# Antibody mutations at the helical face of a VRR-NUC protein

The antibody Fv covers a largely helical surface of a VRR-NUC domain-containing protein from Christensenella. This surface takes in a highly charged helix near the N-terminus, a mixed polar and nonpolar helix near the C-terminus, nearby loops and the C-terminal tail.

Target sequence: MKREAALERKLVREIEKIGGLCWKFTSPNTPGVPDRVCIMPDGAVVFVEMKAEFGRLSNIQKYRREQLKTRNADIRIVKGETALVEFIAEVQKRYAV

Starting antibody: VH: EVQLQQSGAELVKPGASVKLSCTASGFKNPYYAIHWVKQRPEKGLEWIGRIRPVDGDTKYDPKFQDKATITADTSSNTAYLQLSSLTSEDTAVYYCAGGRLTLILYWGQGTTLTVSS VL: DIQMTQSPASLSASVGETVTITCRASGNIDFNLAWYQQKQGKSPQLLVYNGYFLADGVPSRFSGSGSGTQYSLKINSLQPEDFGSYYCQHHDDDPLTFGGGTKLEIK

Co-folded model of the target and the binder:
């Protein structure tokens, strides 16, 4: 079982391996925004909230997730190592070639 | 379709240098990487290093740090492996391979290098 | 740097049997493990990546498993075309070392 910070470092590293950017995302007056904004090699924007395997979204994080979803933003909740490996594989496959 | 086309077989003398080439086509992600892999029957596959041509990010296995130089020319989509101070231990098939920065997805056909007096 | 220990070095089996090849990494590679098949006289081909994801076109009789430092490739119901050499390689961080290989021969 990996701590959330270790999973987040893996996310950043794996996104950079495919030529993407994975920046810390903050909004000073808007709490609960996703931890990361990823810019994919083709310019697609994917927000990622990392959680350890038994981690939970706070109520404000759930609200922000829904705000993004209703505006058709690509927002992913990645909970635990298995989910991270699968998310990375999805992204790697999309940008493999 | 991704293709990696390698230069032809080389027969060289000990002490010389050689430069092998690998021309890539069909990659849609400009951040692809080219890897070089050595194969001798008794040692299996050995990773030499890799380069990401778009920015020149290059890494080597420490065992090859003083033997190999990997470069790329983005205008011709060609990567190169230069091997210096050749010895009989350098006799092998050399593959170029490509895909992600740390994951090989496609392989070239291999180039046979023979180092013989 | 991560070193890969692959076993067995050689394996004899009959068509229809199930075999397992293993790789152990000297440190945690976080599912960043690939398996390659190399048939005699040919270039290697990717079978599995990320520990358990099959590459496109790879038959479902191949499967990868493992986590952390210990990984396996299982081949169910061997077919004649499966004989050849198999290599693991981690794809975590440079240098990207290979295991020593397993030669799978017909019994």
């Amino acid at each position: 079982m990996k701590r959330e910070a270790a999973l987040e470092r893996k996310l950043v590293r794996e996104i950079e391996k495919i030529g993407g950017l994975c920046w810390k995302f903050t909004s000073p007056n808007t709490p609960g925004v996703p931890d990361r904004v990823c810019i994919m090699p083709d310019g697609a924007v994917v927000f990622v909230e990392m959680k350890a395997e038994f981690g939970r979204l706070s109520n404000i994080q759930k609200y922000r997730r829904e705000q993004l979803k209703t505006r058709n933003a690509d927002i992913r909740i990645v909970k635990g190592e298995t989910a991270l490996v699968e998310f990375i594989a999805e992204v790697q496959k999309r940008y493999a070639v | 379709e991704v293709q990696l086309q390698q230069s032809g077989a080389e027969l060289v003398k000990p002490g010389a240098s050689v430069k092998l080439s690998c021309t890539a086509s069909g990659f849609k992600n400009p951040y692809y990487a080219i890897h070089w892999v050595k194969q001798r029957p008794e040692k299996g596959l050995e990773w030499i290093g890799r380069i990401r041509p778009v920015d020149g990010d290059t890494k080597y296995d420490p065992k090859f740090q003083d033997k190999a130089t990997i470069t790329a020319d983005t205008s011709s989509n060609t990567a190169y492996l230069q091997l210096s101070s050749l010895t009989s231990e350098d006799t092998a098939v050399y593959y170029c391979a490509g895909g992600r920065l740390t994951l090989i997805l496609y392989w070239g056909q291999g180039t046979t290098l023979t180092v013989s007096s | 740097d991560i070193q890969m220990t692959q076993s067995p070095a050689s394996l004899s089996a009959s068509v229809g049997e199930t075999v397992t090849i293993t790789c152990r990494a000297s440190g945690n590679i976080d599912f960043n493990l690939a398996w390659y098949q190399q048939k005699q006289g040919k270039s290697p081909q990717l079978l599995v990546y990320n520990g358990y994801f099959l590459a496109d076109g790879v038959p479902s009789r191949f499967s990868g498993s493992g986590s952390g430092t210990q990984y396996s490739l299982k081949i169910n119901s061997l077919q004649p075309e499966d004989f050849g050499s198999y290599y693991c390689q981690h794809h975590d961080d440079d240098p990207l070392t290979f295991g020593g290989g397993t030669k799978l021969e017909i019994k």

All structures and outcomes here come from computed predictions, not from measurements of affinity. Numbering runs sequentially along each chain rather than following an antibody scheme.

## Around the N-terminal helix

Trial 1 applies light-chain p.Asp30Trp and p.Asp94Glu to the starting design. Asp30, in CDR1, touches target Lys10 and lies near the like-charged target Glu81, while Asp94, in CDR3, has no lasting contact. The pair ranks better and becomes the running best. Trp30 spreads across target Ala6, Leu7, Lys10 and Glu81. Glu94 stays unengaged, but light-chain Asp92 and Asp93 gain salt bridges to target Lys10 and Arg13. Broader coverage or these bridges may help, though neither mutation is tested alone.

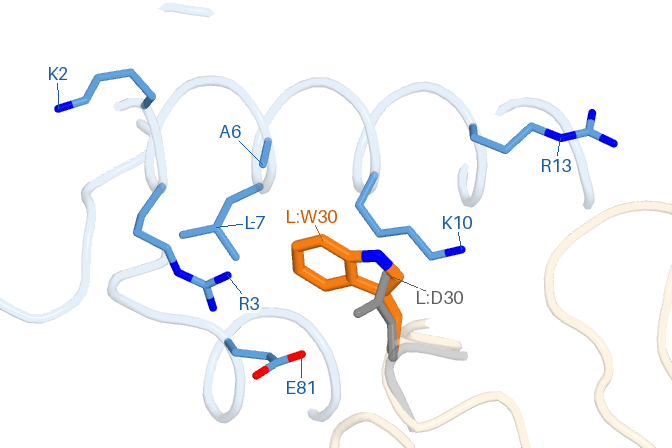
Light-chain p.Asp30Trp, with the old side chain gray, the new one orange and target residues, including Ala6, Leu7, Lys10 and Glu81, blue. The close-ups each come from a single predicted structure, whose polar contacts are dashed; the description keeps to bonds found in a majority of the models.

Trial 2 combines heavy-chain p.Pro53Met, at a CDR2 position without persistent target contact, with light-chain p.Trp30Asp, which removes the ring just introduced. Predicted binding is far weaker. Asp30 forms a salt bridge with target Lys2 but leaves Ala6 and Leu7, and Met53 remains unengaged. Losing the proline may alter its loop, so the drop cannot be assigned to the tryptophan.

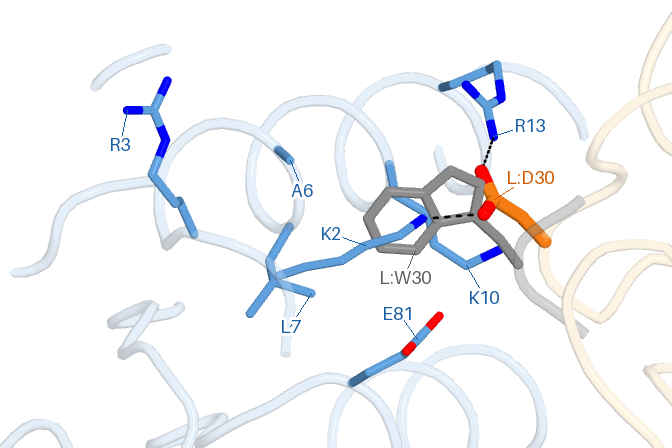
Light-chain p.Trp30Asp near target Lys2, Lys10 and Glu81.

## The target's loops and C-terminal helix

Trial 3 changes heavy-chain CDR1 with p.Tyr31Met and p.Tyr32Phe. Tyr31 rests against target Gly19 and Pro41, and Tyr32 against Val97. The design ranks worse. Met31 reaches only Gly19, Phe32 loses its hold, and heavy-chain Lys28 gives up a backbone hydrogen bond to target Val97. The tyrosines may help seat this loop against the target.

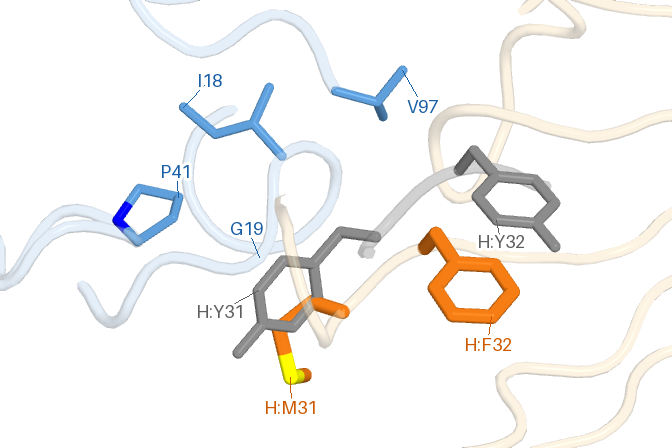
Heavy-chain p.Tyr31Met and p.Tyr32Phe beside target Gly19, Pro41 and Val97.

Trial 4 brings heavy-chain p.Arg52Thr and light-chain p.Tyr52Glu, both in CDR2 loops. The arginine grazes target Glu16, Lys17 and Gly19; the tyrosine covers target Val85 and hydrogen-bonds to Glu86. The pair is predicted to destabilize the complex. Thr52 falls out of contact and Glu52 only brushes Val85. An acid near target Glu86 is plausibly repelled, although the heavy-chain mutation may contribute.

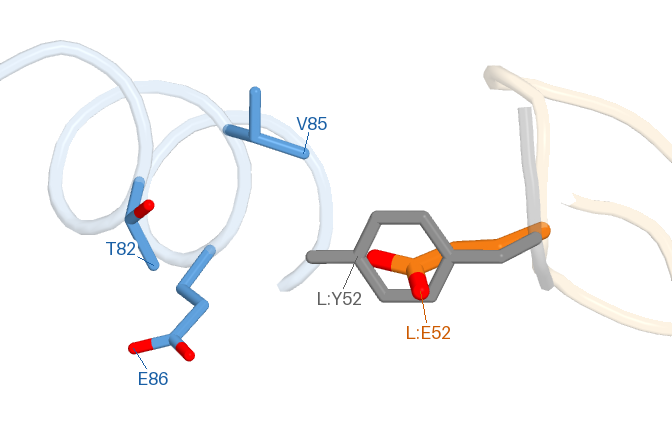
Light-chain p.Tyr52Glu near target Val85 and Glu86.

In trial 5, heavy-chain p.Arg100Asn replaces a CDR3 residue that touches and hydrogen-bonds to target Gln92, and light-chain p.Tyr52Arg replaces the tyrosine at target Val85 and Glu86. The design ranks far better and becomes the running best. Asn100 settles against target Lys17 and Ile18, while Arg52 forms a salt bridge with Glu86. A compact, neutral residue may suit the neighborhood of Lys17 better than a long positive one. The new bridge could also help, and the two effects cannot be separated.

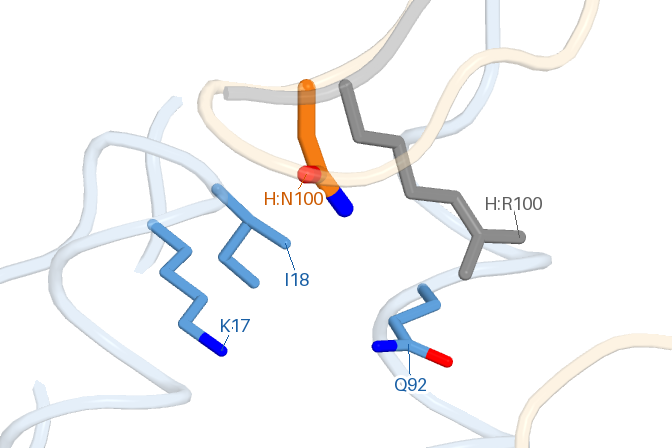
Heavy-chain p.Arg100Asn among target Lys17, Ile18 and Gln92.

Trial 6 makes light-chain p.Tyr49Arg and p.Phe53Ile. Framework Tyr49 touches target Ala89, and Phe53, in CDR2, lies across Val85, Glu86 and Ala89. The predicted effect is negative. Arg49 merely skims target Ala89, Gln92 and Lys93, and Ile53 retains only Ala89. Flat rings probably cover this stretch of helix better than a flexible charged chain or a short branched one.

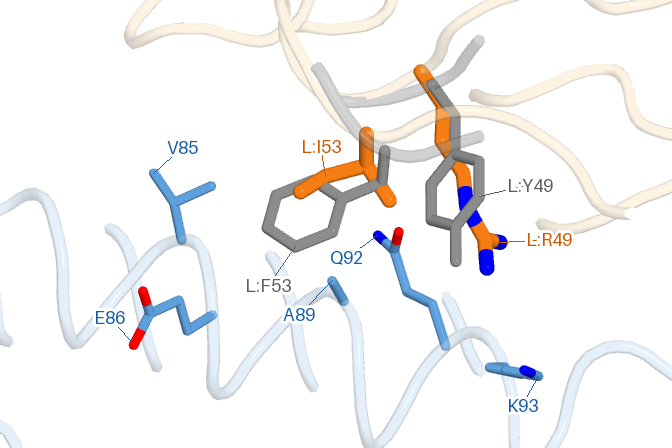
Light-chain p.Tyr49Arg and p.Phe53Ile facing target Val85, Glu86, Ala89, Gln92 and Lys93.

## The edges and center of the interface

Trial 7 pairs heavy-chain p.Lys28Thr with light-chain p.Trp30Asp. Lys28 touches target Val97 and shares a backbone hydrogen bond with it; Trp30 now spans target Lys2, Ala6, Leu7, Lys10 and Glu81. The pair is predicted to be harmless, but without a gain the running best stays. Thr28 still touches and hydrogen-bonds to Val97. Asp30 forms salt bridges with Lys2 and Lys10, which may offset the lost ring and its own proximity to Glu81.

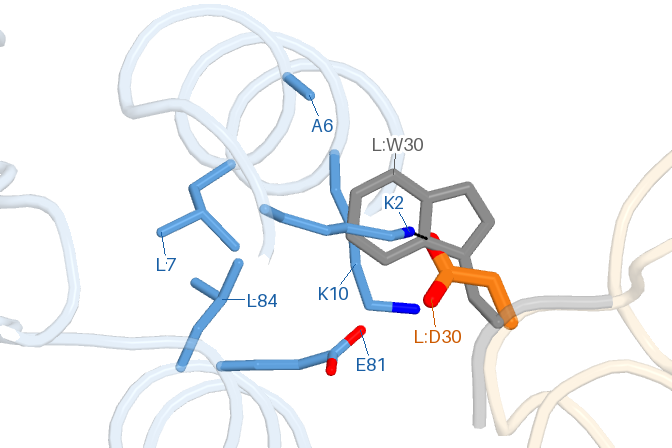
Light-chain p.Trp30Asp with target Lys2, Lys10 and Glu81.

Trial 8 introduces heavy-chain p.Leu101Phe and light-chain p.Asn50Gly. Leu101, in CDR3, lies against target Lys17 and hydrogen-bonds to it backbone to backbone. Asn50, in CDR2, touches target Val85 and hydrogen-bonds to Gln92. Predicted binding is weaker. Phe101 preserves both interactions with Lys17, whereas Gly50 loses contact, making the missing asparagine the likelier cause.

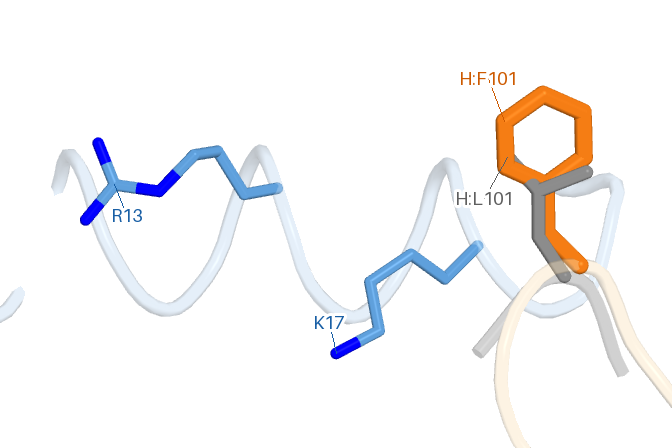
Heavy-chain p.Leu101Phe near target Arg13 and Lys17.

Trial 9 takes heavy-chain p.Leu103Ile, where the leucine just reaches target Gln92, together with light-chain p.Asn50Pro, again removing the link to Val85 and Gln92. This combination ranks worse. Ile103 makes fuller contact with Gln92, and Pro50 touches target Ala89 instead of the asparagine's partners. Proline has no polar side chain to replace the hydrogen bond, and its ring may also distort the loop.

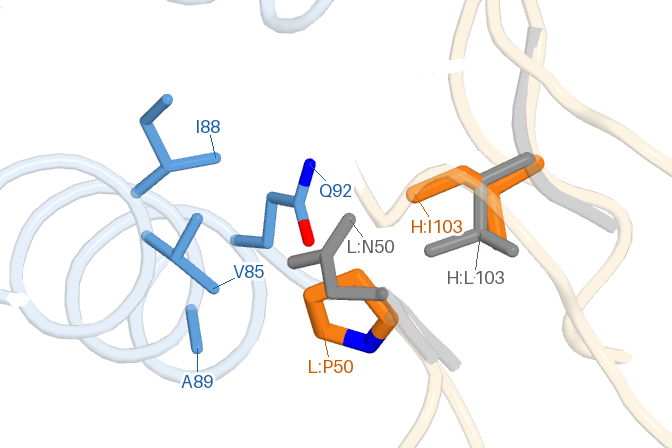
Light-chain p.Asn50Pro and heavy-chain p.Leu103Ile near target Val85, Ala89 and Gln92.

Trial 10 consists of heavy-chain p.Tyr31Gly and p.Asn100Gly. Tyr31 touches target Gly19, and Asn100 touches Lys17 and Ile18. The mutations are predicted to be very harmful. Gly31 has no stable contact, and Gly100 makes only glancing ones with target Lys17 and Ala96. Removing both side chains probably leaves this end of the helix poorly covered and loosens the antibody loops.

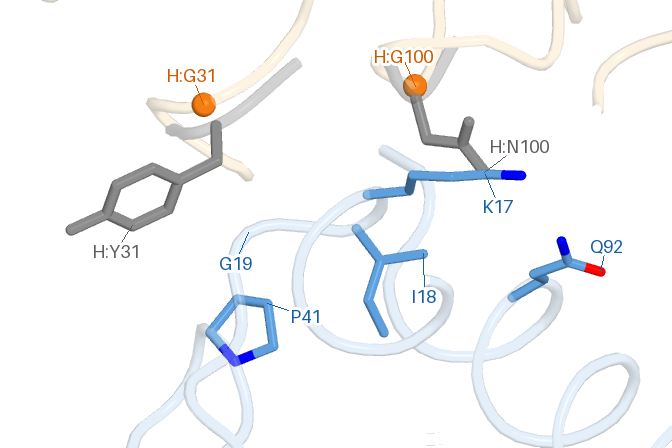
Heavy-chain p.Asn100Gly and p.Tyr31Gly near target Lys17, Ile18 and Gly19.

## The CDR3 loops and their neighbors

Trial 11 joins heavy-chain p.Leu105Phe to light-chain p.Arg52Gly. Leu105 touches target Ala96, and Arg52 supplies the salt bridge to Glu86. Predicted binding is about unchanged, and neither mutation is kept. Phe105 covers target Gln92 as well as Ala96, while Gly52 loses contact. Either the bridge contributes little or the larger ring compensates for it.

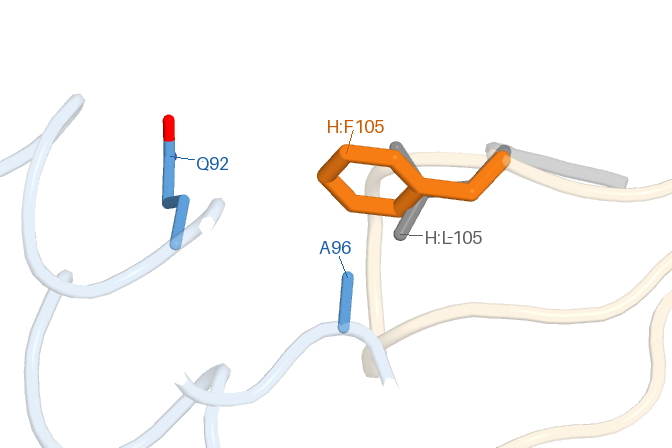
Heavy-chain p.Leu105Phe with target Gln92 and Ala96.

In trial 12, heavy-chain p.Gly26Tyr alters a residue that grazes target Val97, and light-chain p.Asp93Glu lengthens an acid paired with target Arg13. The design ranks about level with the running best, which is retained. Tyr26 finds no lasting partner, while Glu93 keeps the salt bridge and also leans against Arg13. Light-chain Glu94 loses a bridge to that arginine, so the acids may simply be sharing one partner differently.

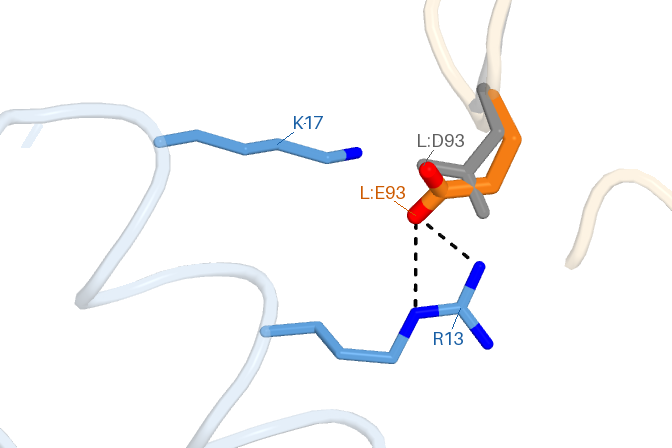
Light-chain p.Asp93Glu near target Arg13 and Lys17.

Trial 13 tests heavy-chain p.Leu105Ser and light-chain p.Phe53His. The leucine rests on target Ala96, and the phenylalanine on Val85, Glu86 and Ala89. Together the mutations are predicted to destabilize the complex. Ser105 is out of contact and His53 only brushes Ala89. Smaller, more polar side chains probably leave these nonpolar patches exposed, though their separate costs are unknown.

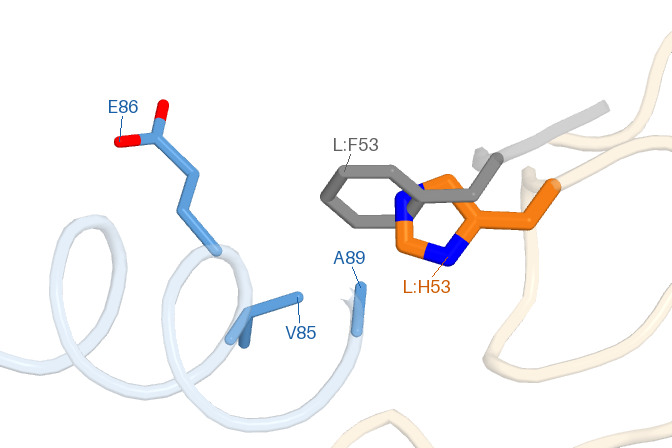
Light-chain p.Phe53His beside target Val85, Glu86 and Ala89.

Trial 14 makes light-chain p.Phe53Gly and p.Asp92Thr. Phe53 covers the same helical patch. Asp92 forms a salt bridge with target Lys10, sits near the like-charged Glu14 and hydrogen-bonds through its backbone to Lys17. The pair ranks worse. Gly53 loses the patch, and Thr92 keeps only the backbone bond. The lost bridge may matter, but the recurring decline when Phe53 is replaced points toward the ring.

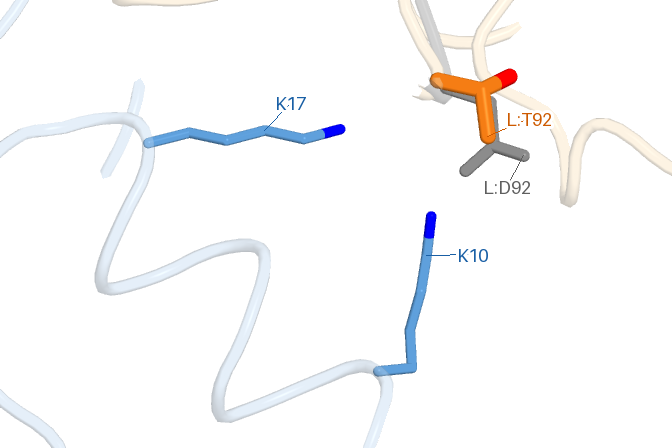
Light-chain p.Asp92Thr near target Lys10 and Lys17.

Trial 15 combines heavy-chain p.Leu101Glu, at the contact with target Lys17, and light-chain p.Asp93Tyr, at a salt bridge to Arg13. The predicted effect is neutral, so the running best stands. Glu101 keeps the leucine's contact and backbone bond without forming a salt bridge, and Tyr93 disengages. Position 101 seems to rely mainly on its backbone, while neighboring light-chain Glu94 may be enough for target Arg13.

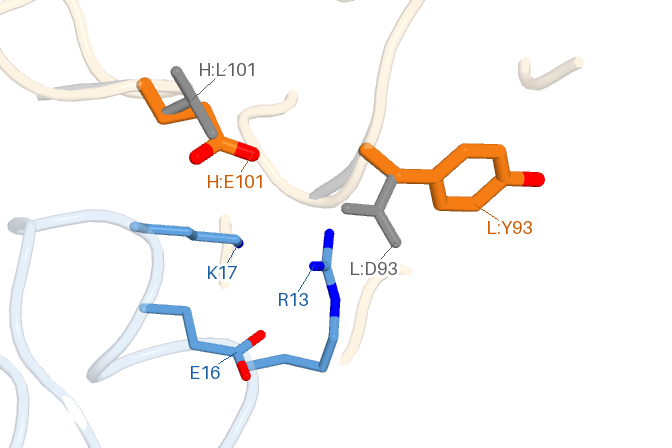
Heavy-chain p.Leu101Glu and light-chain p.Asp93Tyr near target Arg13, Glu16 and Lys17.

Trial 16 changes heavy-chain CDR3 with p.Leu101Ala and p.Tyr106Trp. Leu101 holds target Lys17, and Tyr106 hydrogen-bonds to the backbone of target Ala96. These mutations are predicted to be harmless, and the running best is unchanged. Even Ala101 preserves the interactions with Lys17, again suggesting little need for a large side chain. Trp106 trades the hydrogen bond for contact with Ala96 and Val97, apparently an even exchange.

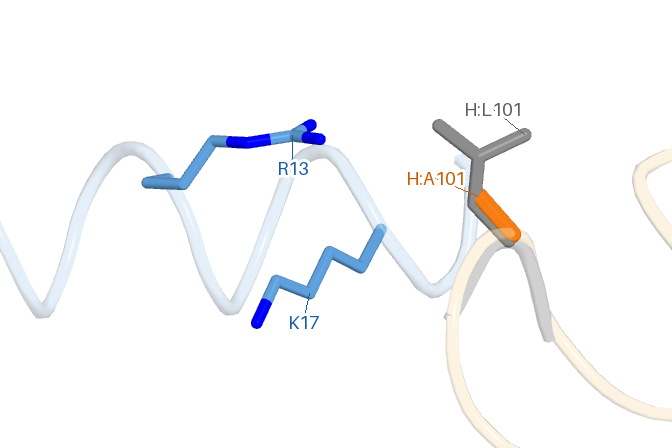
Heavy-chain p.Leu101Ala near target Arg13 and Lys17.

Trial 17 applies light-chain p.Trp30Asp and p.Asn32Ser. Trp30 covers the start of the target's N-terminal helix and Glu81, while Asn32 hydrogen-bonds to target Lys10 and Glu14. The design ranks about the same and is not adopted. Asp30 forms a salt bridge with target Lys2 and still touches Lys10, and Ser32 bonds to Lys10 alone. Charge pairing may again stand in for the ring, and the bond to Glu14 appears dispensable here.

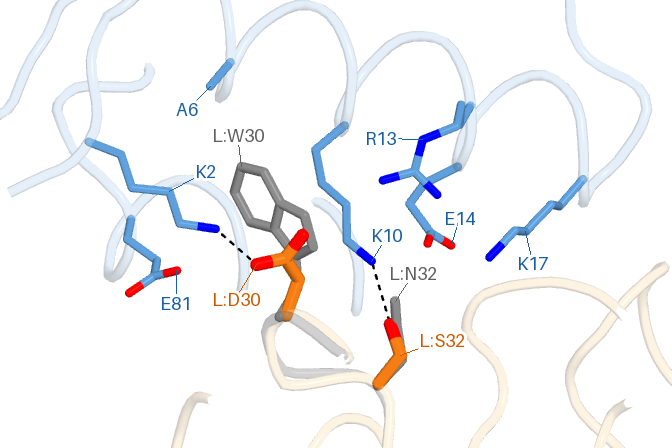
Light-chain p.Trp30Asp and p.Asn32Ser near target Lys2, Lys10 and Glu14.

## The whole interface

The best design overall comes from trial 5 and carries heavy-chain p.Arg100Asn with light-chain p.Asp30Trp, p.Tyr52Arg and p.Asp94Glu. It ranks far better than the start, and its interface is predicted with confidence.

Final antibody: VH: EVQLQQSGAELVKPGASVKLSCTASGFKNPYYAIHWVKQRPEKGLEWIGRIRPVDGDTKYDPKFQDKATITADTSSNTAYLQLSSLTSEDTAVYYCAGGNLTLILYWGQGTTLTVSS VL: DIQMTQSPASLSASVGETVTITCRASGNIWFNLAWYQQKQGKSPQLLVYNGRFLADGVPSRFSGSGSGTQYSLKINSLQPEDFGSYYCQHHDDEPLTFGGGTKLEIK

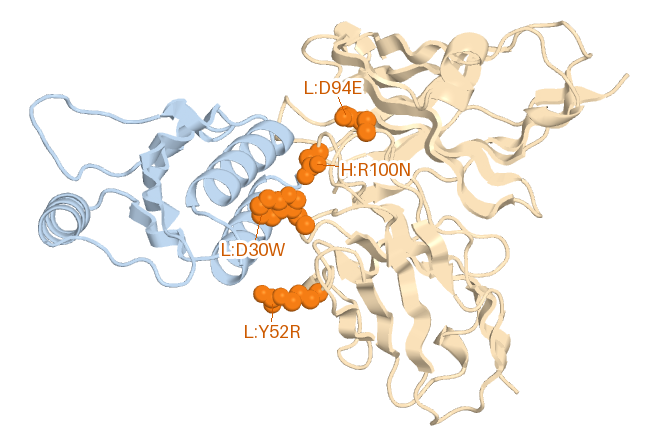
The final complex, with the target pale blue, the antibody pale orange and side chains that differ from the start as orange spheres.

Because every trial changes two residues, preferences at single positions remain inferences. On the target's C-terminal helix, the predictions favor light-chain Phe53 over Val85, Glu86 and Ala89, with aromatic Tyr49 alongside and polar Asn50 bonding to target Gln92. Light-chain Phe31, never mutated, also spans both target helices. Light-chain position 52 accepts arginine opposite target Glu86, although its salt bridge is not shown to be essential.

Around target Lys17, Ile18 and Gly19, the predictions favor heavy-chain Asn100 and Tyr31. Heavy-chain position 101 contributes a backbone bond and tolerates varied side chains, while position 105 suits leucine or phenylalanine against target Ala96. Light-chain CDR3 acids complement target Lys10 and Arg13, with Asp93 replaceable. Light-chain position 30 accommodates tryptophan or, in the later background, aspartate.

The predictions argue against shrinking light-chain Phe53, putting glycine or proline at light-chain position 50, placing an acid at light-chain position 52, or stripping the side chains from heavy-chain positions 31 and 100 together. Replacing heavy-chain Pro53 also warrants caution, even though it makes no lasting contact with the target.